# Fitting a nanobody to an Orf172 domain

How does a binder cover exposed aromatic and aliphatic side chains while accommodating the charged and polar groups beside them? That is the problem posed by this site on a bacteriophage T5 Orf172 DNA-binding domain-containing protein from Gammaproteobacteria. All structures and binding outcomes here come from computation rather than measurement.

Target: MVNTAQPTSIADIAYGNVYVMTHSFFSDVIKIGCTPNDPIQHAMTLSANTIGDYTLVFSLQCKNPCNVKKQIRQYLHAKAYVNEFYQVPAEVAERLLKREALRIPMLIDV

Starting nanobody: QVQLQESGGGLVQAGGSLRLSCAASGSIVSKSFVGWYRQAPGKQREFVAISIGSRTNYAGSVKGRFTISRDNAKNTVYLQMNSLEPEDTAVYYCNVFYDDPTYWGQGTQVTVSA

Predicted structure:
Amino acid sequence: MVNTAQPTSIADIAYGNVYVMTHSFFSDVIKIGCTPNDPIQHAMTLSANTIGDYTLVFSLQCKNPCNVKKQIRQYLHAKAYVNEFYQVPAEVAERLLKREALRIPMLIDV
Amino acid sequence: QVQLQESGGGLVQAGGSLRLSCAASGSIVSKSFVGWYRQAPGKQREFVAISIGSRTNYAGSVKGRFTISRDNAKNTVYLQMNSLEPEDTAVYYCNVFYDDPTYWGQGTQVTVSA
């Protein structure tokens, strides 16, 4: 594996998934993220490239999923642990993601 | 782009101690999972230690002897290895997970003589 660190480039994902995952080493911490890809495949990719395993708990297909993630971070600021990891129950994160995603509905006739 | 460089390996007698360092070229250590893996000749790569924030977890074979820590100001991850045994002989790799992608160092050799 080539160990080339690169800056995280924030790309606007117009359509994709926002998700909640757990990590095998830290059962009380969840990751909230966004991806243009299939969330189950994304969890497998993350697990293959890091220490421990990620398990997908919840995902939601929506417009601008990284904006949804960003808004949820603002609600969870006091519960933020490190970067995109949070000390909150997965059920709380799921409810917040559903609520925030419904504010930016997937449009059929725009 | 972040680059990782391990150092601190070498030859040590059983019962001795070493401290490994992993310096990152960016200010990402405070924001990341950080960890150590090792690989002995002819064996599969083995998890050693992982840290996120104040939380840590260790492989059973090293718990109580090894300690992972970090210095966020120096953007550096450490592995303090005490009571070393010949079975700890391996190339040690640091790992930093900062969202996507994951970053690995190139490894440092630790050899523990009987």

Residues are numbered sequentially along each chain, not by an antibody scheme. The nanobody's CDR2 lies against the target loops carrying Phe25, Phe26 and Tyr81, while CDR3 reaches the helix carrying Leu46 and Asn49. Each trial is compared with the current lead, initially this starting design.

## Trial 1: N57L and N95Q

With N57L and N95Q, computed binding goes down. In the current lead, binder Asn57 rests on target Phe25 and Phe26, and binder Asn95 on target Ile51. The variant cannot be placed reliably, so its contacts offer no explanation.

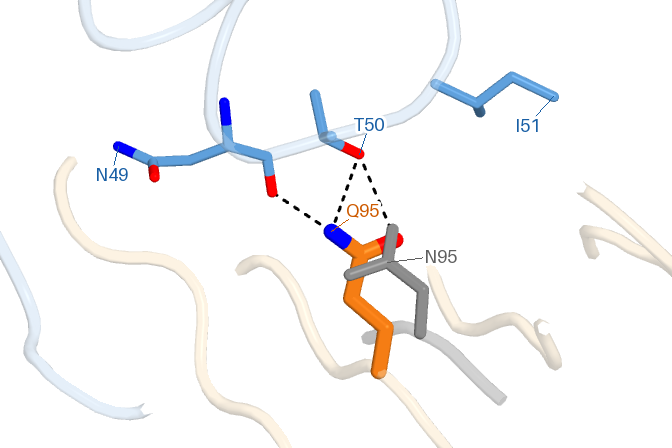
N95Q is shown with the old side chain gray, the new one orange, and target Asn49, Thr50 and Ile51 blue. Throughout, dashed lines are the polar contacts of just the one model drawn; the text counts only contacts that most of the models share.

## Trial 2: I50R

I50R lowers computed binding. Binder Ile50 sits among target Phe25, Phe26 and Ile51. The arginine's position is uncertain, but a charge probably suits this nonpolar cluster poorly.

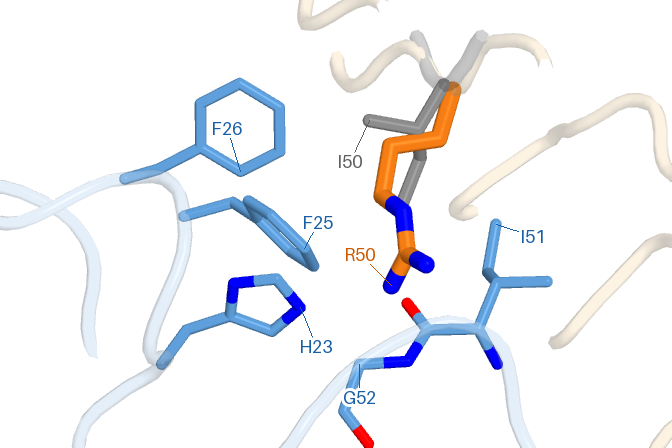
I50R appears beside target Phe25, Phe26 and Ile51.

## Trial 3: F33W and F97L

Computed binding falls with F33W and F97L. Binder Phe33 in CDR1 touches target His23, Phe26 and Phe85, while Phe97 in CDR3 touches target Leu46, Thr50, Tyr54 and Phe85. One ring grows and the other disappears, but no dependable structure shows which matters.

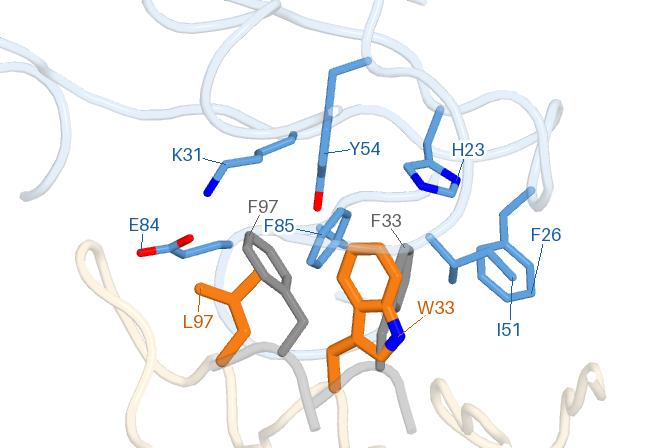
F33W and F97L are drawn with target His23, Phe26, Tyr54 and Phe85.

## Trial 4: K31I and I52L

K31I with I52L leaves computed binding about level, and the pair is not kept. Binder position 31 only grazes target Val82 and Asn83 with either side chain. Like the isoleucine, binder Leu52 fits against target Phe26, Tyr81, Val82 and Phe85 and makes a backbone hydrogen bond to Tyr81. Elsewhere, binder Phe97 loses target Leu46.

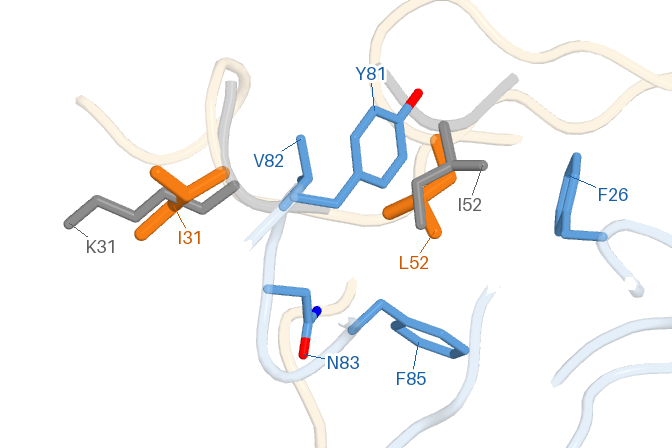
I52L and K31I are shown with target Phe26, Tyr81, Val82 and Asn83.

## Trial 5: F33Y and Y98F

F33Y and Y98F together send computed binding down, leaving no trustworthy pose. Binder Tyr98 merely brushes target Asn83, so suspicion falls on the hydroxyl added at position 33, among the target's rings. The pairing leaves that unproven.

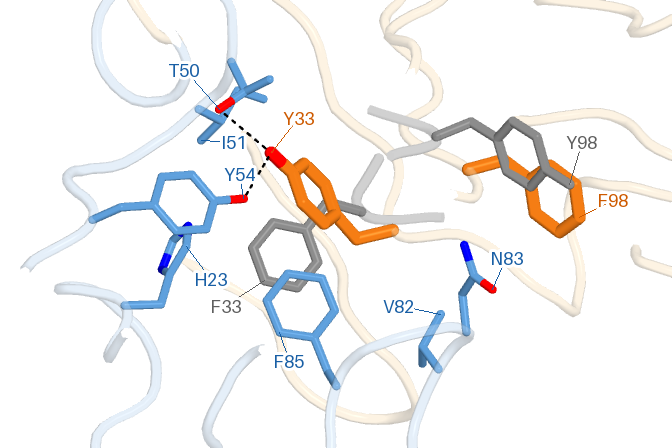
F33Y and Y98F appear with target His23, Asn83 and Phe85.

## Trial 6: F33R

Computed binding drops with F33R alone. The new contacts are unresolved, but the patch of target His23, Phe26 and Phe85 plausibly disfavors a long, charged replacement for phenylalanine. The starting design remains the current lead.

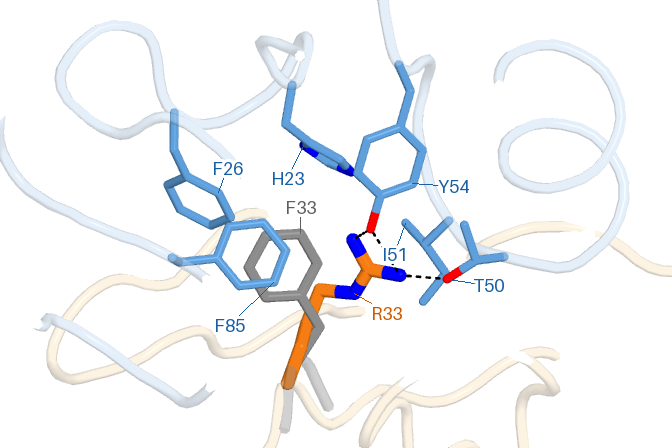
F33R is drawn near target His23, Phe26 and Phe85.

## Trial 7: P101K

P101K raises computed binding sharply and is carried forward. Binder Pro101 touches target Gln6, whereas the lysine has no lasting partner. The gains come nearby: binder Asp100 forms a salt bridge with target Lys31 and a hydrogen bond to target His42, and binder Phe97 also reaches that lysine. Removing proline's backbone constraint may let CDR3 settle more favorably.

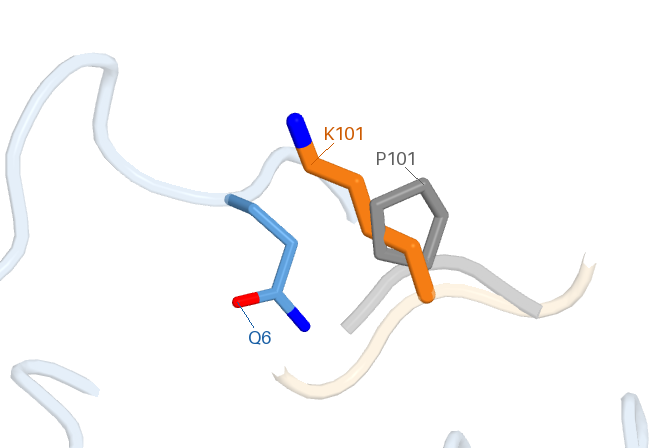
P101K is shown beside target Gln6.

## Trial 8: S54R and T102G

Computed binding goes up with S54R and T102G, and both join the current lead. Binder position 54 keeps its backbone hydrogen bond to target Tyr81. Glycine gives up Thr102's hydrogen bond to the backbone of target Asn49, but binder Phe97 and Trp104 now lean on that asparagine. The smaller residue may make room, although neither mutation is tested alone.

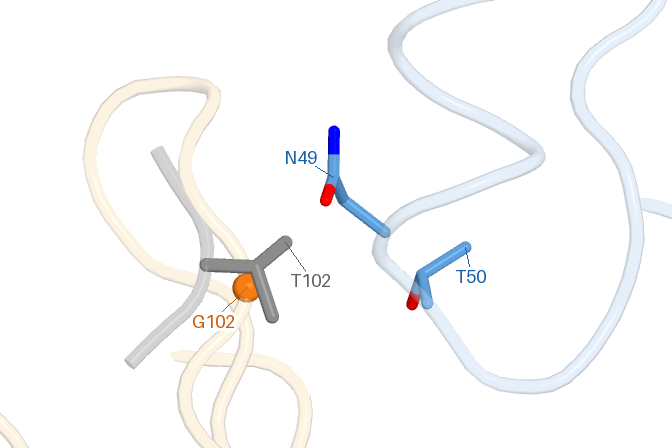
T102G appears with target Asn49 and Thr50.

## Trial 9: G35A and S51A

G35A plus S51A reduces computed binding. Binder Ala35 presses on target Ile51, which glycine hardly reaches, while binder position 51 stays at the fringe of target Phe26. The contacts do not explain the decline.

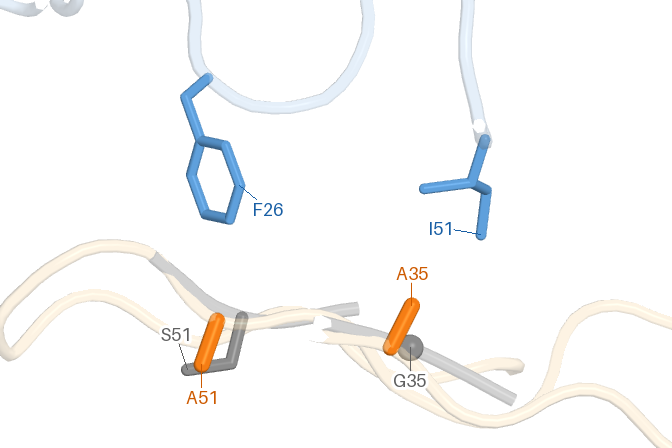
G35A and S51A are drawn with target Phe26 and Ile51.

## Trial 10: I52R

With I52R, computed binding falls steeply. The arginine keeps most of the isoleucine's partners but trades target Phe85 for Val29. Binder Arg54 loses its hydrogen bond to target Tyr81, and binder Asn57 loses its bond to target Phe25 and its contact with Phe26. A charge in this hydrophobic seat seems to unsettle CDR2.

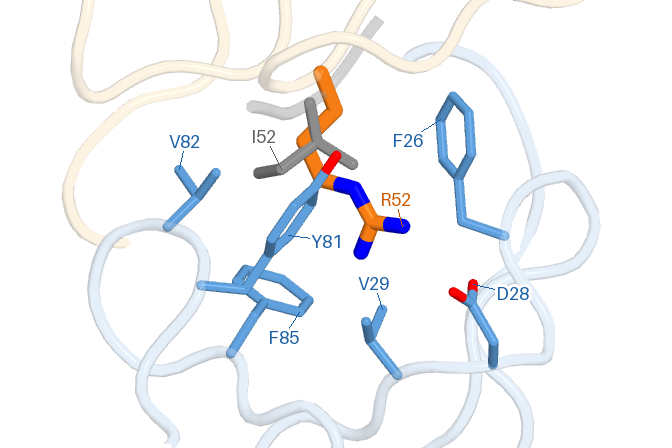
I52R is shown among target Phe26, Val29, Tyr81 and Phe85.

## Trial 11: R54L and F97R

R54L and F97R bring a large drop in computed binding. Binder Leu54 preserves the backbone bond to target Tyr81. Binder Arg97 hydrogen-bonds to the backbone of target Asn49 and still touches Thr50, but gives up Leu46, Tyr54 and Phe85. Binder Trp104 also leaves target Asn49. Introducing charge at 97 is a plausible cause, though it is not isolated.

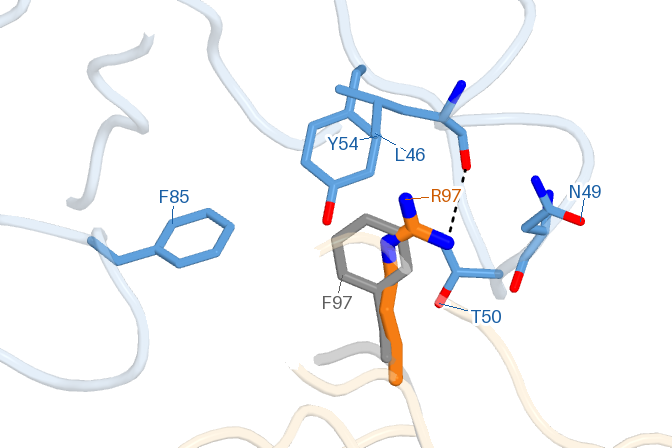
F97R appears with target Leu46, Asn49, Thr50, Tyr54 and Phe85.

## Trial 12: F33I and I52L

Computed binding rises with F33I and I52L, and both are kept. Binder Ile33 retains target His23, Phe26 and Phe85, so these contacts need no ring, and Leu52 retains its predecessor's partners. Binder Lys31 gains a backbone hydrogen bond to target Asn83, and binder Arg55 a hydrogen bond to target Tyr81, although binder Asn57 and Phe97 lose some packing. I52L brings no gain alongside K31I, which hints at F33I, but the backgrounds differ.

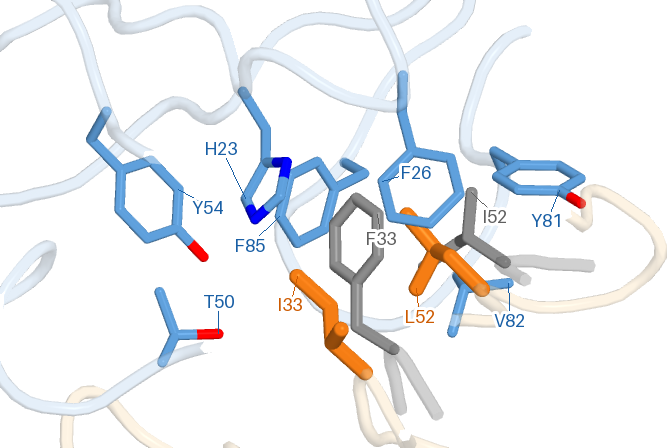
I52L and F33I are drawn with target His23, Phe26, Tyr81 and Phe85.

## Trial 13: R55L and F97A

R55L with F97A hardly moves computed binding, and the current lead stands. Binder Leu55 keeps target Phe26 and Tyr81 but loses arginine's salt bridge to Asp28 and side-chain hydrogen bonds to Tyr81 and Gln87. Binder Ala97 surrenders nearly all of the ring's packing. The contacts do not explain why so much can go at so little cost.

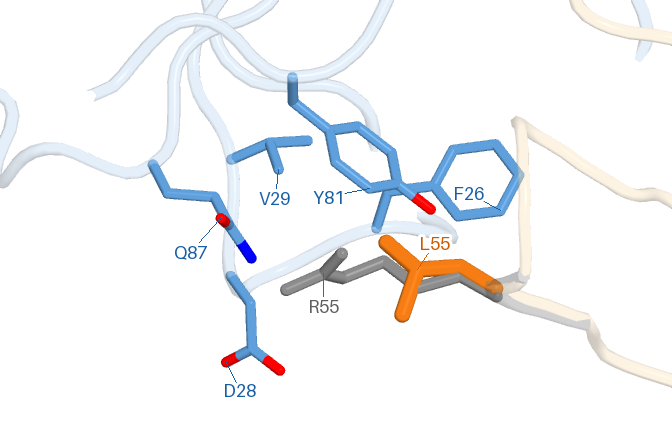
R55L is shown with target Phe26, Asp28, Tyr81 and Gln87.

## Trial 14: Y98R

Computed binding holds roughly steady with Y98R, which is not adopted. Both side chains only skim target Asn83, suggesting a peripheral position. That asparagine gains a hydrogen bond from binder Asp99 and loses one from binder Lys31.

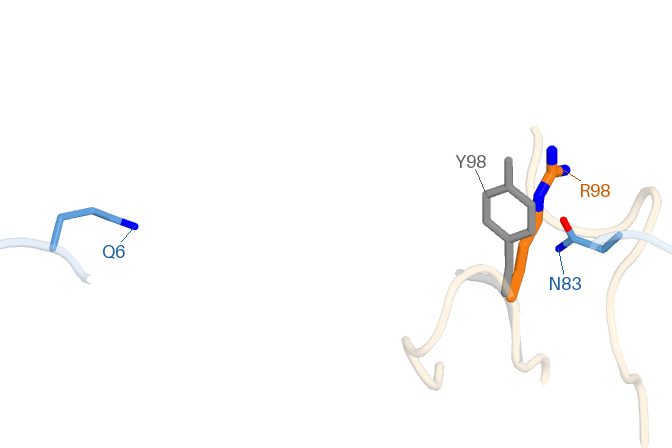
Y98R appears with target Gln6 and Asn83.

## Trial 15: L52F and D100W

L52F and D100W drive computed binding far down. Binder Phe52 keeps leucine's partners, though binder Ile33 loses target Phe26. Binder Trp100 lies against target Lys31 and Leu46, without aspartate's salt bridge to that lysine or hydrogen bond to target His42. Lost polar pairing, crowding or both could be responsible.

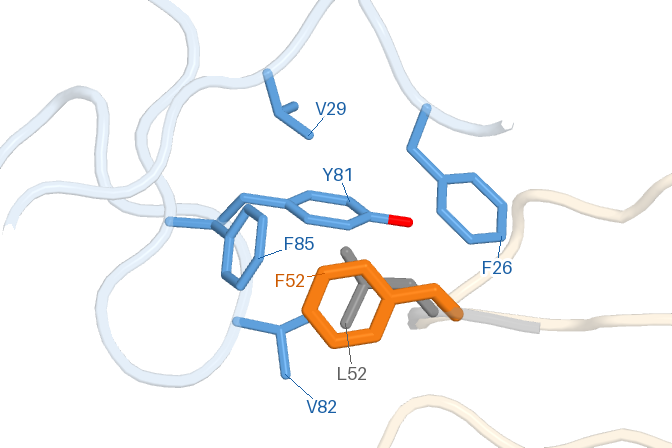
L52F is drawn among target Phe26, Tyr81, Val82 and Phe85.

## Trial 16: D99G

After D99G, computed binding is essentially unchanged, so the aspartate stays. Binder Asp99 lies near the like charge of target Glu84, while glycine makes no persistent contact. Any relief from repulsion may be small, or offset by added flexibility.

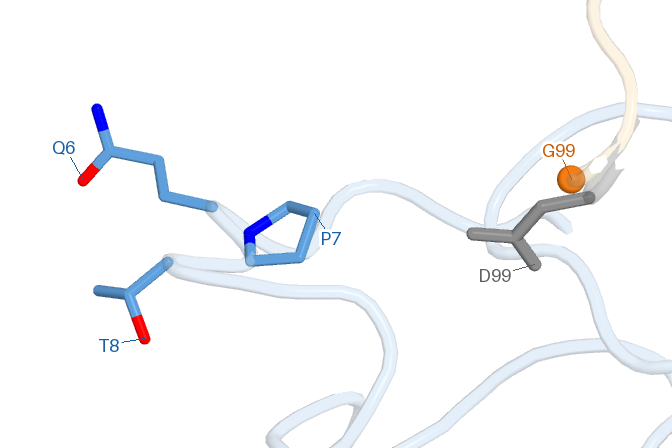
D99G is shown with target Gln6, Pro7 and Thr8.

## Trial 17: S51V and N95E

Computed binding goes down with S51V and N95E. Binder Val51, like serine, scarcely meets target Phe26. Binder Glu95 keeps asparagine's contact with target Ile51, bonds to its backbone and also reaches Thr50. Stripping water from a carboxylate may cost more than these additions repay, though valine could also contribute.

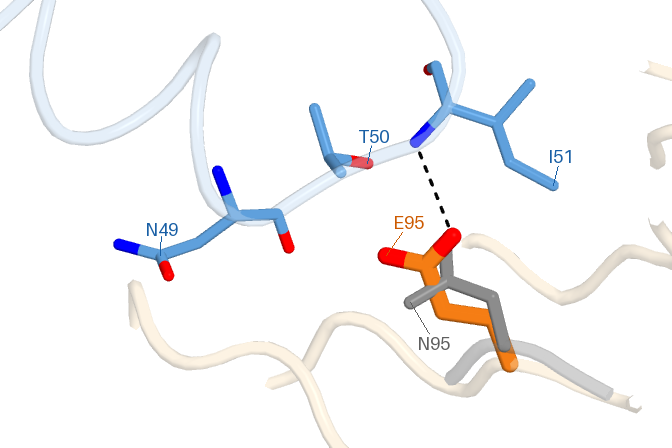
N95E appears beside target Asn49, Thr50 and Ile51.

## What this target wants

The best design carries F33I, I52L, S54R, P101K and T102G. Its computed binding is far above the start's, and its interface is predicted with confidence.

Final nanobody: QVQLQESGGGLVQAGGSLRLSCAASGSIVSKSIVGWYRQAPGKQREFVAISLGRRTNYAGSVKGRFTISRDNAKNTVYLQMNSLEPEDTAVYYCNVFYDDKGYWGQGTQVTVSA

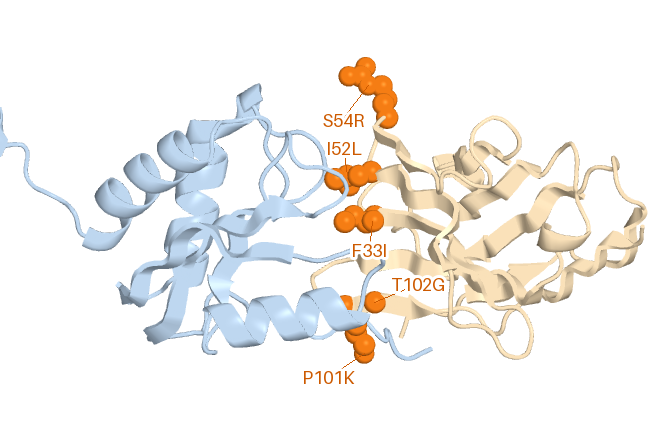
The final complex shows the target pale blue and the binder pale orange, with mutated side chains as orange spheres.

The predictions favor a hydrophobic center, with binder Ile33, Phe47, Ile50 and Leu52 covering target Phe25, Phe26, Ile51, Tyr81 and Phe85. Branched aliphatic side chains suit binder positions 33, 50 and 52, and arginine is disfavored at each. Larger rings at 33 or 52 and longer polar residues at 95 also look unpromising, although these appear only in paired mutations.

Around that center, the favored designs keep CDR2's backbone hydrogen bonds to target Tyr81 and pair binder Asp100 with target Lys31 and His42, an arrangement that appears when lysine replaces Pro101. Binder positions 98 and 99 tolerate the single changes tried. Binder Arg55 and Phe97 make broad contacts, yet can give way together to leucine and alanine with little predicted effect, whereas arginine at 97 looks risky.